Shaping a nanobody against a Streptomyces NIPSNAP family protein

This site on a NIPSNAP family protein from Streptomyces posed a problem of mixed chemistry. Acidic and basic side chains lay among hydrophobic ones, across both helices and strands, so a binder had to cover nonpolar surface while finding partners for charges of either sign. Nothing was measured in a lab: the structures and the effect of every mutation were computed predictions.

Target sequence: MITCVIDYTIDPAKIDAFEEFARRWIDLVNRHGGTHHGYYLPGEGASDKALALFSFPDLASYERYRMLFGQDPEFIAADAVRDDSSCVIRYERTFMRPLLPSDPQDSR

Starting nanobody: EVQLVESGGGLVQPGGSLRLSCAASGRTSGVEYMGWYRQAPGKGRELVAGILLNLDEKGYADSVKGRFTISRDNAKNTLYLQMNSLRPEDTAVYYCAFFSNEIYDGNGGDKEYWGQGTLVTVSS

A model of the two together, with the target as the first chain:
Amino acid sequence: MITCVIDYTIDPAKIDAFEEFARRWIDLVNRHGGTHHGYYLPGEGASDKALALFSFPDLASYERYRMLFGQDPEFIAADAVRDDSSCVIRYERTFMRPLLPSDPQDSR
Amino acid sequence: EVQLVESGGGLVQPGGSLRLSCAASGRTSGVEYMGWYRQAPGKGRELVAGILLNLDEKGYADSVKGRFTISRDNAKNTLYLQMNSLRPEDTAVYYCAFFSNEIYDGNGGDKEYWGQGTLVTVSS
């Protein structure tokens, strides 16, 4: 399992556009073989920093998802939300090895 | 910025072997993963094999596992694909691709660099 960590610098004046972009991207990752762990938006501290985390079972799964960029209409539409608003100033993507909690027991 | 040149394609009989090379020139800083992709006539482009630089993790399409090996030589900026036990269904144009983790600055999407492709034909 590999985890993709996105460190965003955003325009705080365009947070609504960034949230719309993020909502779309959560759905796209979850539908295309990944598990999205959420976007983390500015709270206390820097007003222009956000974080997103999502995981794929292996590199081949990540590559199938990656191949949809610029091809799939929903990916193109999500990119347009980001690009038309200029809500993202920059980002850096890092692949990390996850160390996750133990499997929780189901409870009713 | 980065230019990629594939070589090593050709005609080979079933069961044969080929080694593809992808030489990169220009600035390769920020490249986070590299891969080999292929496209057969009338089909979409598919992953063959990839490698993540940070994790040193390799991934293979199910159709090539155990037959193909991805490797690289950082000193020569060269990506390799060793293809063994070739089958007629491996016939395709093979492309190498380099993907940068360079900072997005409002220009859209990740930086992708693709070669021109090299044809591999597996037939009697």

Residues are numbered sequentially along each chain, without an antibody numbering scheme. Each design was compared with the working design, the best one so far, which began as the starting nanobody.

Phe99Trp, in the binder's CDR3 loop, raised predicted affinity. The phenylalanine had only grazed Arg66 on a target helix, whereas the tryptophan lay against it, probably because the larger ring reached further and offered arginine a broad aromatic face. This became the working design.

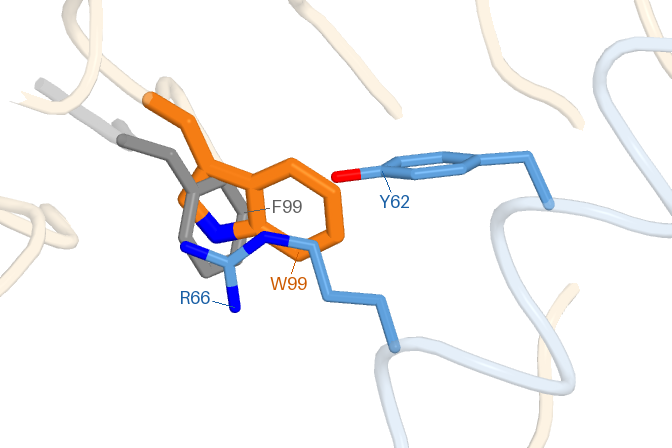
Phe99Trp is shown with target Tyr62 and Arg66, with the old side chain gray, the new one orange and target residues blue. The close-ups each come from a single predicted structure, whose polar contacts are dashed; some don't hold up in repeat predictions, and the text doesn't count them.

Tyr33Arg + Gly59Leu + Asp110His made predicted binding much weaker and was dropped. Tyr33 in CDR1 had hydrogen-bonded to target Glu63, and Asp110 in CDR3 had formed salt bridges with target Arg66 and Arg93. The variant could not be placed reliably, so its contacts offered no explanation.

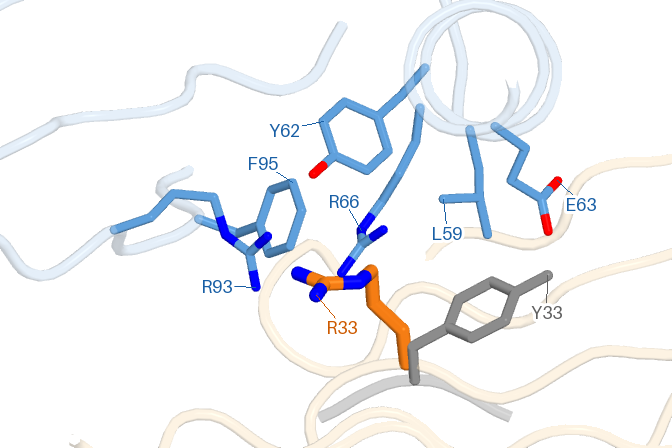
Tyr33Arg is shown on the earlier design's pose, with target Leu59, Tyr62, Glu63, Arg66, Arg93 and Phe95.

Glu57Leu + Asp110Asn left predicted affinity about the same and was not kept. Leu57 in CDR2 only brushed target Ile2, on which the glutamate had rested. Binder Asn110 exchanged both salt bridges for a hydrogen bond to the backbone of target Arg93. A new backbone bond between binder Gly108 and target Tyr91 may have helped offset the losses.

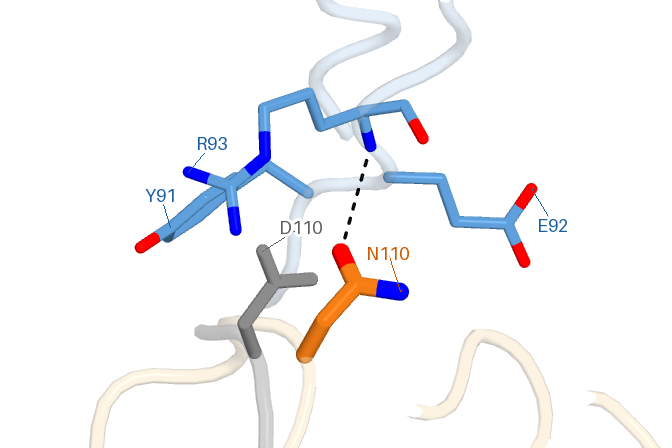
Asp110Asn is shown with target Tyr91, Glu92 and Arg93, the old binder laid onto the new pose.

With Tyr33Thr + Asp110Tyr, the modelled interaction got weaker. The short threonine lost Tyr33's hold on target Leu59 and Glu63. Binder Tyr110 packed against and hydrogen-bonded to target Arg66 but, being neutral, could not replace the salt bridges. Either loss could have mattered, and the working design stood.

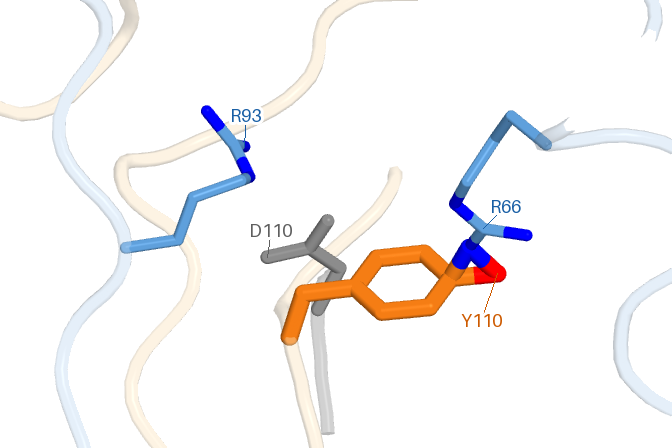
Asp110Tyr is shown with target Arg66 and Arg93.

Glu32Val + Ile103Phe was predicted to be harmless but brought no gain, and was set aside. In CDR1, valine gave up a salt bridge to target Arg93 and contact with Phe95. In CDR3, phenylalanine settled against target Arg90, Tyr91 and Glu92, which isoleucine had only skimmed. The effects may have cancelled.

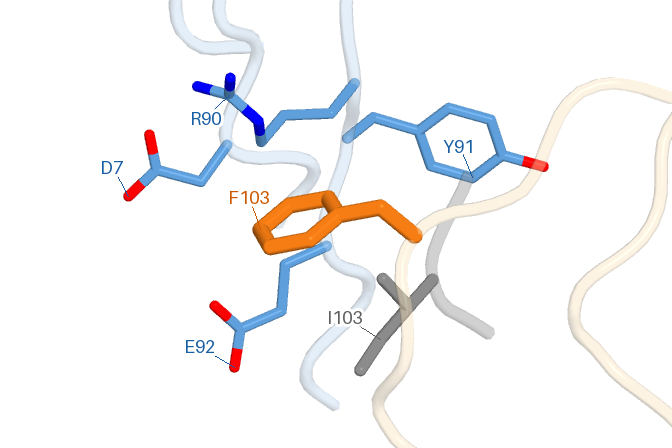
Ile103Phe is shown with target Asp7, Arg90, Tyr91 and Glu92.

Leu52Lys + Asn101Ile + Glu102Ile gave a far poorer predicted binder, with no dependable pose, and was discarded. Binder Leu52 had sat on the target's hydrophobic patch of Ile2, Leu59 and Phe95, probably a costly place for a charge. The isoleucines also could not reproduce Asn101's hydrogen bond to target Glu92 or Glu102's salt bridge to target Arg93.

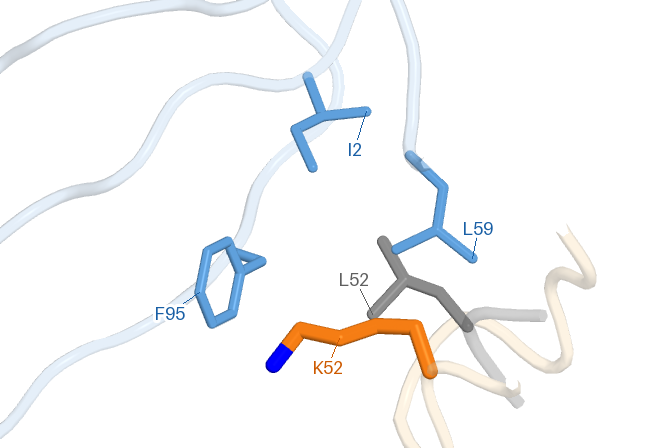
Leu52Lys is shown with target Ile2, Leu59 and Phe95.

Leu52Pro + Leu55Ile + Ser100Thr lowered predicted affinity sharply and was not kept. Binder Leu55 and Ser100 had made only glancing contacts, while Leu52 had covered the hydrophobic patch. Proline may have distorted CDR2, but without a trustworthy pose that remained a guess.

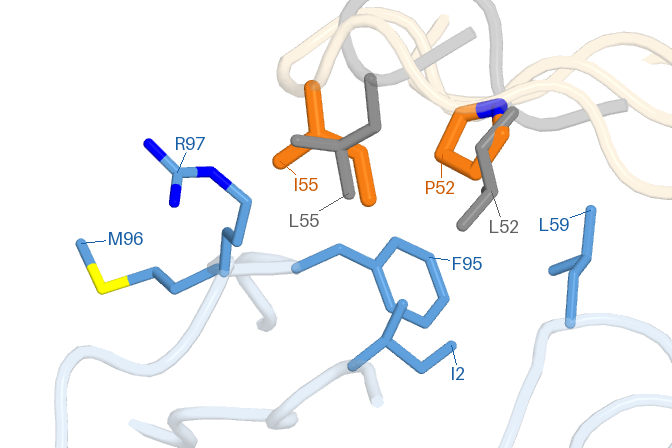
Leu52Pro and Leu55Ile are shown with target Ile2, Leu59, Phe95, Met96 and Arg97.

Tyr33Arg + Asn101Lys strengthened predicted binding and became the working design. Two hydrogen bonds gave way to salt bridges, from Arg33 to target Glu63 and from Lys101 to target Glu92, and Arg33 also lay against target Tyr62 and Phe95. These gains apparently outweighed its nearness to the positive target Arg66 and Arg93, and the loss of several contacts with Arg66. Tyr33Arg had earlier been part of a much poorer design, a reminder that a combined result does not judge each mutation.

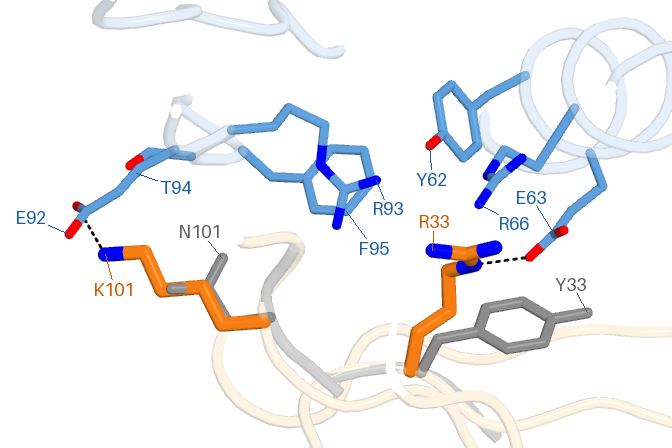
Tyr33Arg and Asn101Lys are shown with target Tyr62, Glu63, Arg66, Glu92, Arg93, Thr94 and Phe95.

Leu52Ile + Leu55Ile + Glu57Tyr was predicted to be helpful and was carried forward. Ile52 stayed on the hydrophobic patch, and Ile55 reached target Phe95, Met96 and Arg97, where leucine had made no lasting contact. Tyr57 kept the contact with target Ile2, added one with Leu59 and hydrogen-bonded to that residue's backbone. Binder Asn54 also gained a bond to the backbone of target Phe95. Fuller coverage of the patch by CDR2 was the likely benefit.

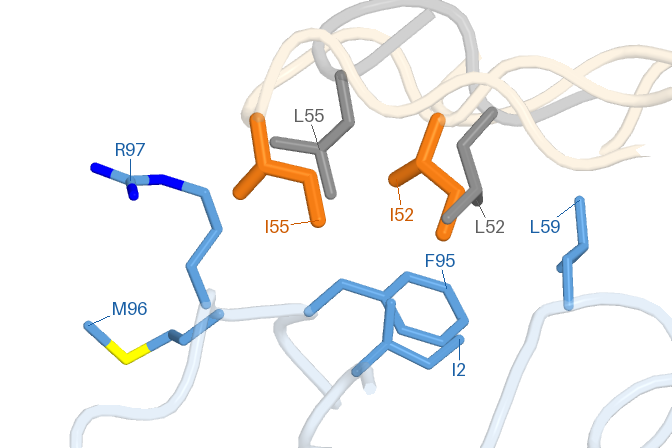
Leu52Ile and Leu55Ile are shown with target Ile2, Leu59, Phe95, Met96 and Arg97.

Asp105Arg + Asp110Glu weakened the modelled interaction and was dropped. Arg105 lost the aspartate's faint contact with target Ile89 and Arg90, while Glu110 kept the salt bridge to target Arg66 and added one to Arg93. However, the hydrogen bonds from binder Lys101 and Glu102 to target Thr94 and Tyr91 disappeared, perhaps costing more than the new bridge gave.

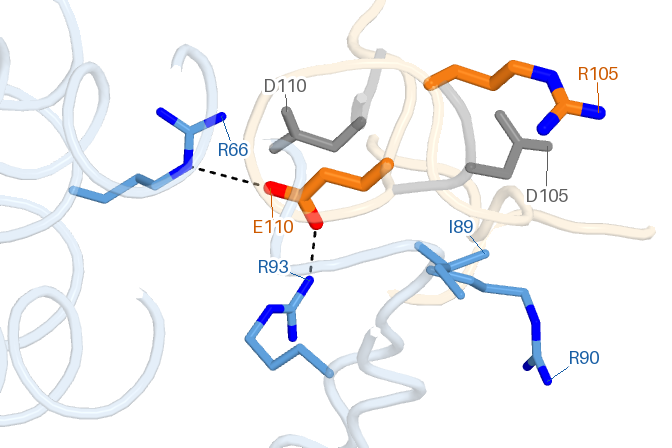
Asp110Glu and Asp105Arg are shown with target Arg66, Ile89, Arg90 and Arg93.

For Arg33Lys + Glu102Tyr + Tyr104Ile, predicted affinity was much lower, and the working design stood. Lys33 preserved the salt bridge to target Glu63, so suspicion fell on CDR3. Tyr102 lost all of the glutamate's contacts with target Tyr91 and Arg93. Ile104 still held target Tyr91 but lacked the tyrosine's hydrogen bond to target Asp83 and its packing along Val88 to Arg90.

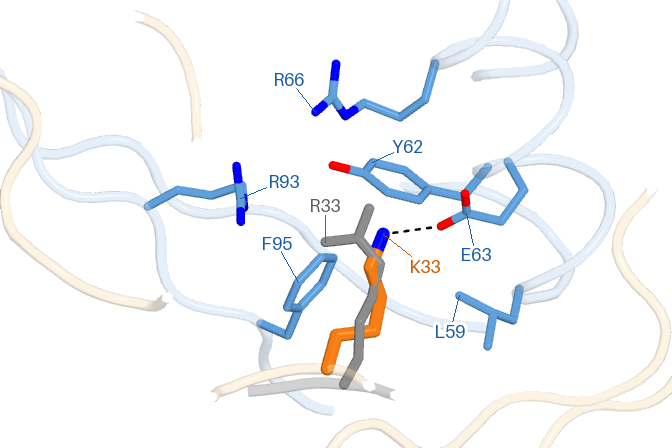
Arg33Lys is shown with target Leu59, Tyr62, Glu63, Arg66, Arg93 and Phe95.

Tyr57Thr + Lys101Tyr + Ile103Asn was predicted to be very harmful and was discarded. Thr57 scarcely reached target Ile2 and lost Leu59. Tyr101 bonded to the backbone of target Tyr91 but gave up the links to Glu92's charge and to Thr94, and Asn103 stayed marginal. Binder Glu102 also lost its backbone pairing with target Arg93, suggesting that both CDR2 and CDR3 had loosened.

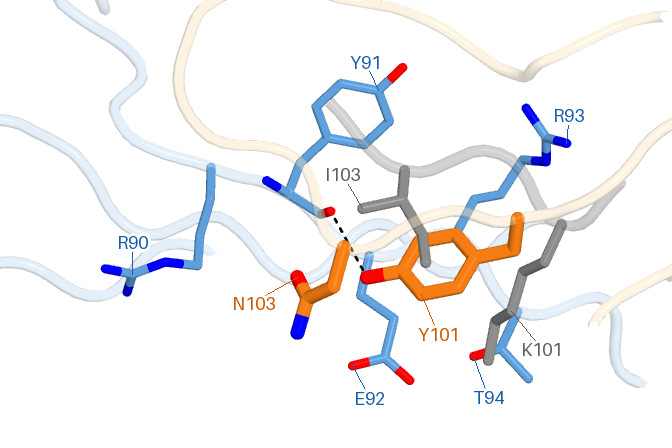
Lys101Tyr and Ile103Asn are shown with target Arg90, Tyr91, Glu92, Arg93 and Thr94.

Ile103Val + Glu112Ala produced a better predicted binder, which became the working design. Val103 rested on target Glu92, which isoleucine had only brushed, and binder Trp99 regained its contact with target Arg66. Neither side chain at binder position 112 touched the target consistently, so the contacts explained the gain only in part.

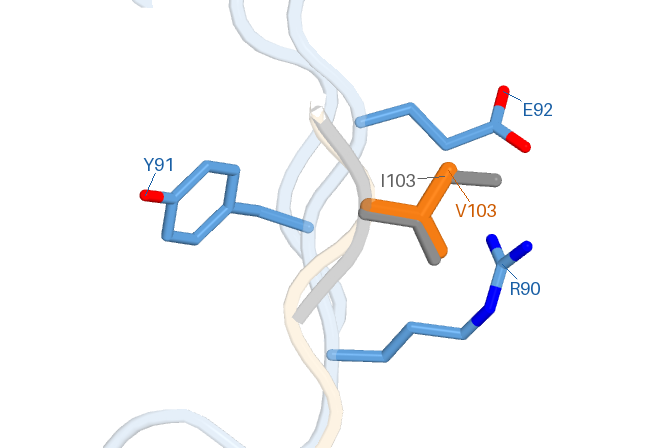
Ile103Val is shown with target Arg90, Tyr91 and Glu92.

After Gly50Arg + Ile51Leu + Asp110Ser, predicted binding was far weaker, and the design was dropped. No reliable pose emerged. Binder Gly50 and Ile51 had lain at the edge of target Leu59, where a bulky, charged arginine may not have fitted, and serine could not keep Asp110's salt bridge to target Arg66.

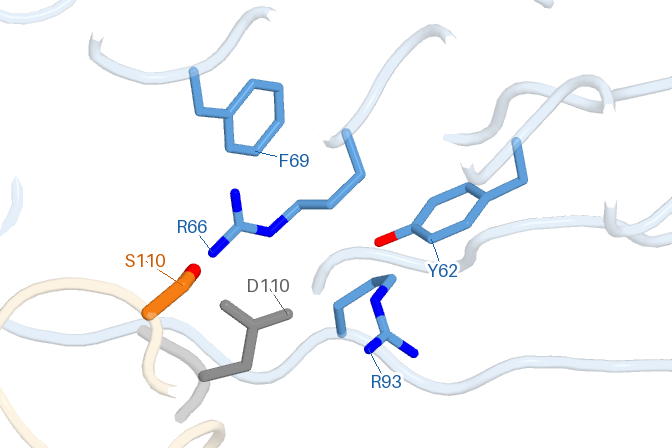
Asp110Ser is shown on the earlier design's pose, with target Tyr62, Arg66, Phe69 and Arg93.

Arg33His + Tyr104Phe made the modelled interaction much weaker and was not kept. His33 still touched target Phe95 but lost the salt bridge to Glu63. Phe104 retained target Val88 and Tyr91 but, lacking a hydroxyl, made no hydrogen bonds to target Arg82 and Asp83. Both polar losses plausibly contributed.

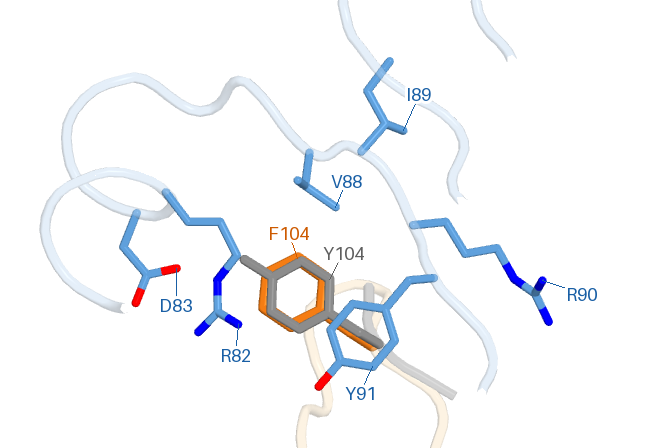
Tyr104Phe is shown with target Arg82, Asp83, Val88, Ile89, Arg90 and Tyr91.

Tyr104Ile alone lowered predicted affinity and was set aside. The tyrosine had linked target Arg82 and Asp83 with the strand around Tyr91, whereas isoleucine made no stable contact. Binder Glu102 also lost target Tyr91 and its backbone pairing with Arg93. New hydrogen bonds from binder Asn107 and Gly109 did not compensate, suggesting that Tyr104 anchored the loop.

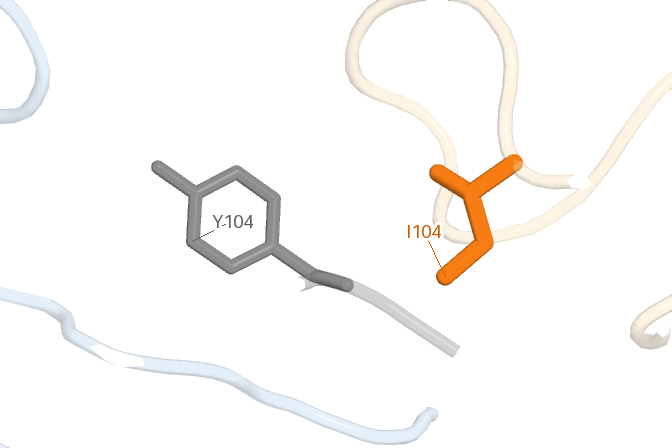
Tyr104Ile is shown with the old binder laid onto the new pose and no target residue close enough to draw.

Arg33Glu + Lys101Arg gave a poorer predicted binder and was dropped. Glu33 gained a salt bridge to target Arg66 but put a negative charge beside target Glu63, the arginine's former partner. Arg101 bridged to target Glu92 in place of the lysine's hydrogen bond to Thr94. Repulsion from Glu63 was a plausible cause, though it was not isolated.

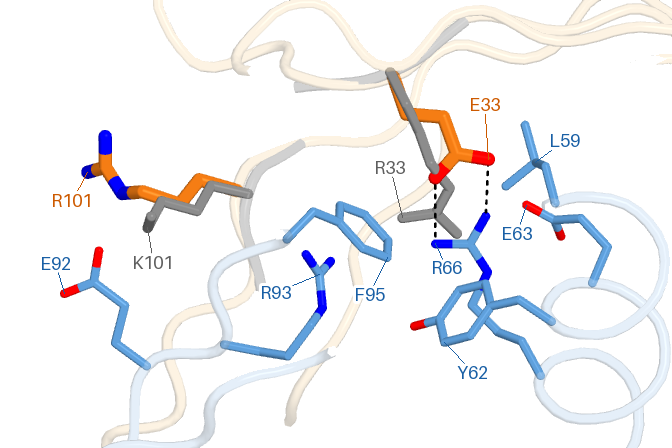
Arg33Glu and Lys101Arg are shown with target Leu59, Tyr62, Glu63, Arg66, Glu92, Arg93 and Phe95.

The best design overall carried Tyr33Arg + Leu52Ile + Leu55Ile + Glu57Tyr + Phe99Trp + Asn101Lys + Ile103Val + Glu112Ala. Its predicted binding was far stronger than that of the starting nanobody, and its interface was modelled with confidence.

Final nanobody: EVQLVESGGGLVQPGGSLRLSCAASGRTSGVERMGWYRQAPGKGRELVAGIILNIDYKGYADSVKGRFTISRDNAKNTLYLQMNSLRPEDTAVYYCAFWSKEVYDGNGGDKAYWGQGTLVTVSS

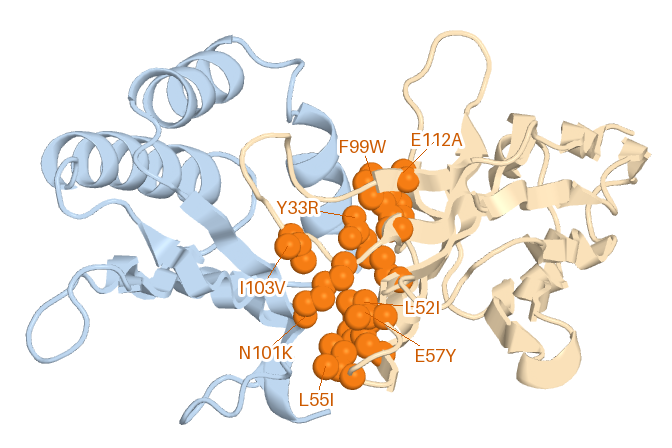
The whole final complex is shown with the target pale blue, the binder pale orange and side chains that differ from the start as orange spheres.

Against this target, the predictions favored covering the hydrophobic patch of Ile2, Leu59 and Phe95 with nonpolar and aromatic side chains, here binder Ile52, Ile55 and Tyr57. On the helical surface, they favored binder Arg33 and framework Tyr37 as partners for target Glu63, and binder Trp99 against target Arg66. Binder Asp110 also paired with that arginine, although one design tolerated asparagine there. Along the target strand from Arg90 to Thr94, they favored a positive Lys101, a negative Glu102, a compact Val103 and the ring and hydroxyl of Tyr104, with binder residues 102 and 104 pairing backbone to backbone with the target.

Only Phe99Trp and Tyr104Ile were tested alone, so the other preferences are less certain. With that caution, the predictions argued against replacing binder Tyr104 or Glu102, putting a charge or proline at position 52, crowding position 50, shrinking Tyr57, or placing a short or acidic side chain at position 33.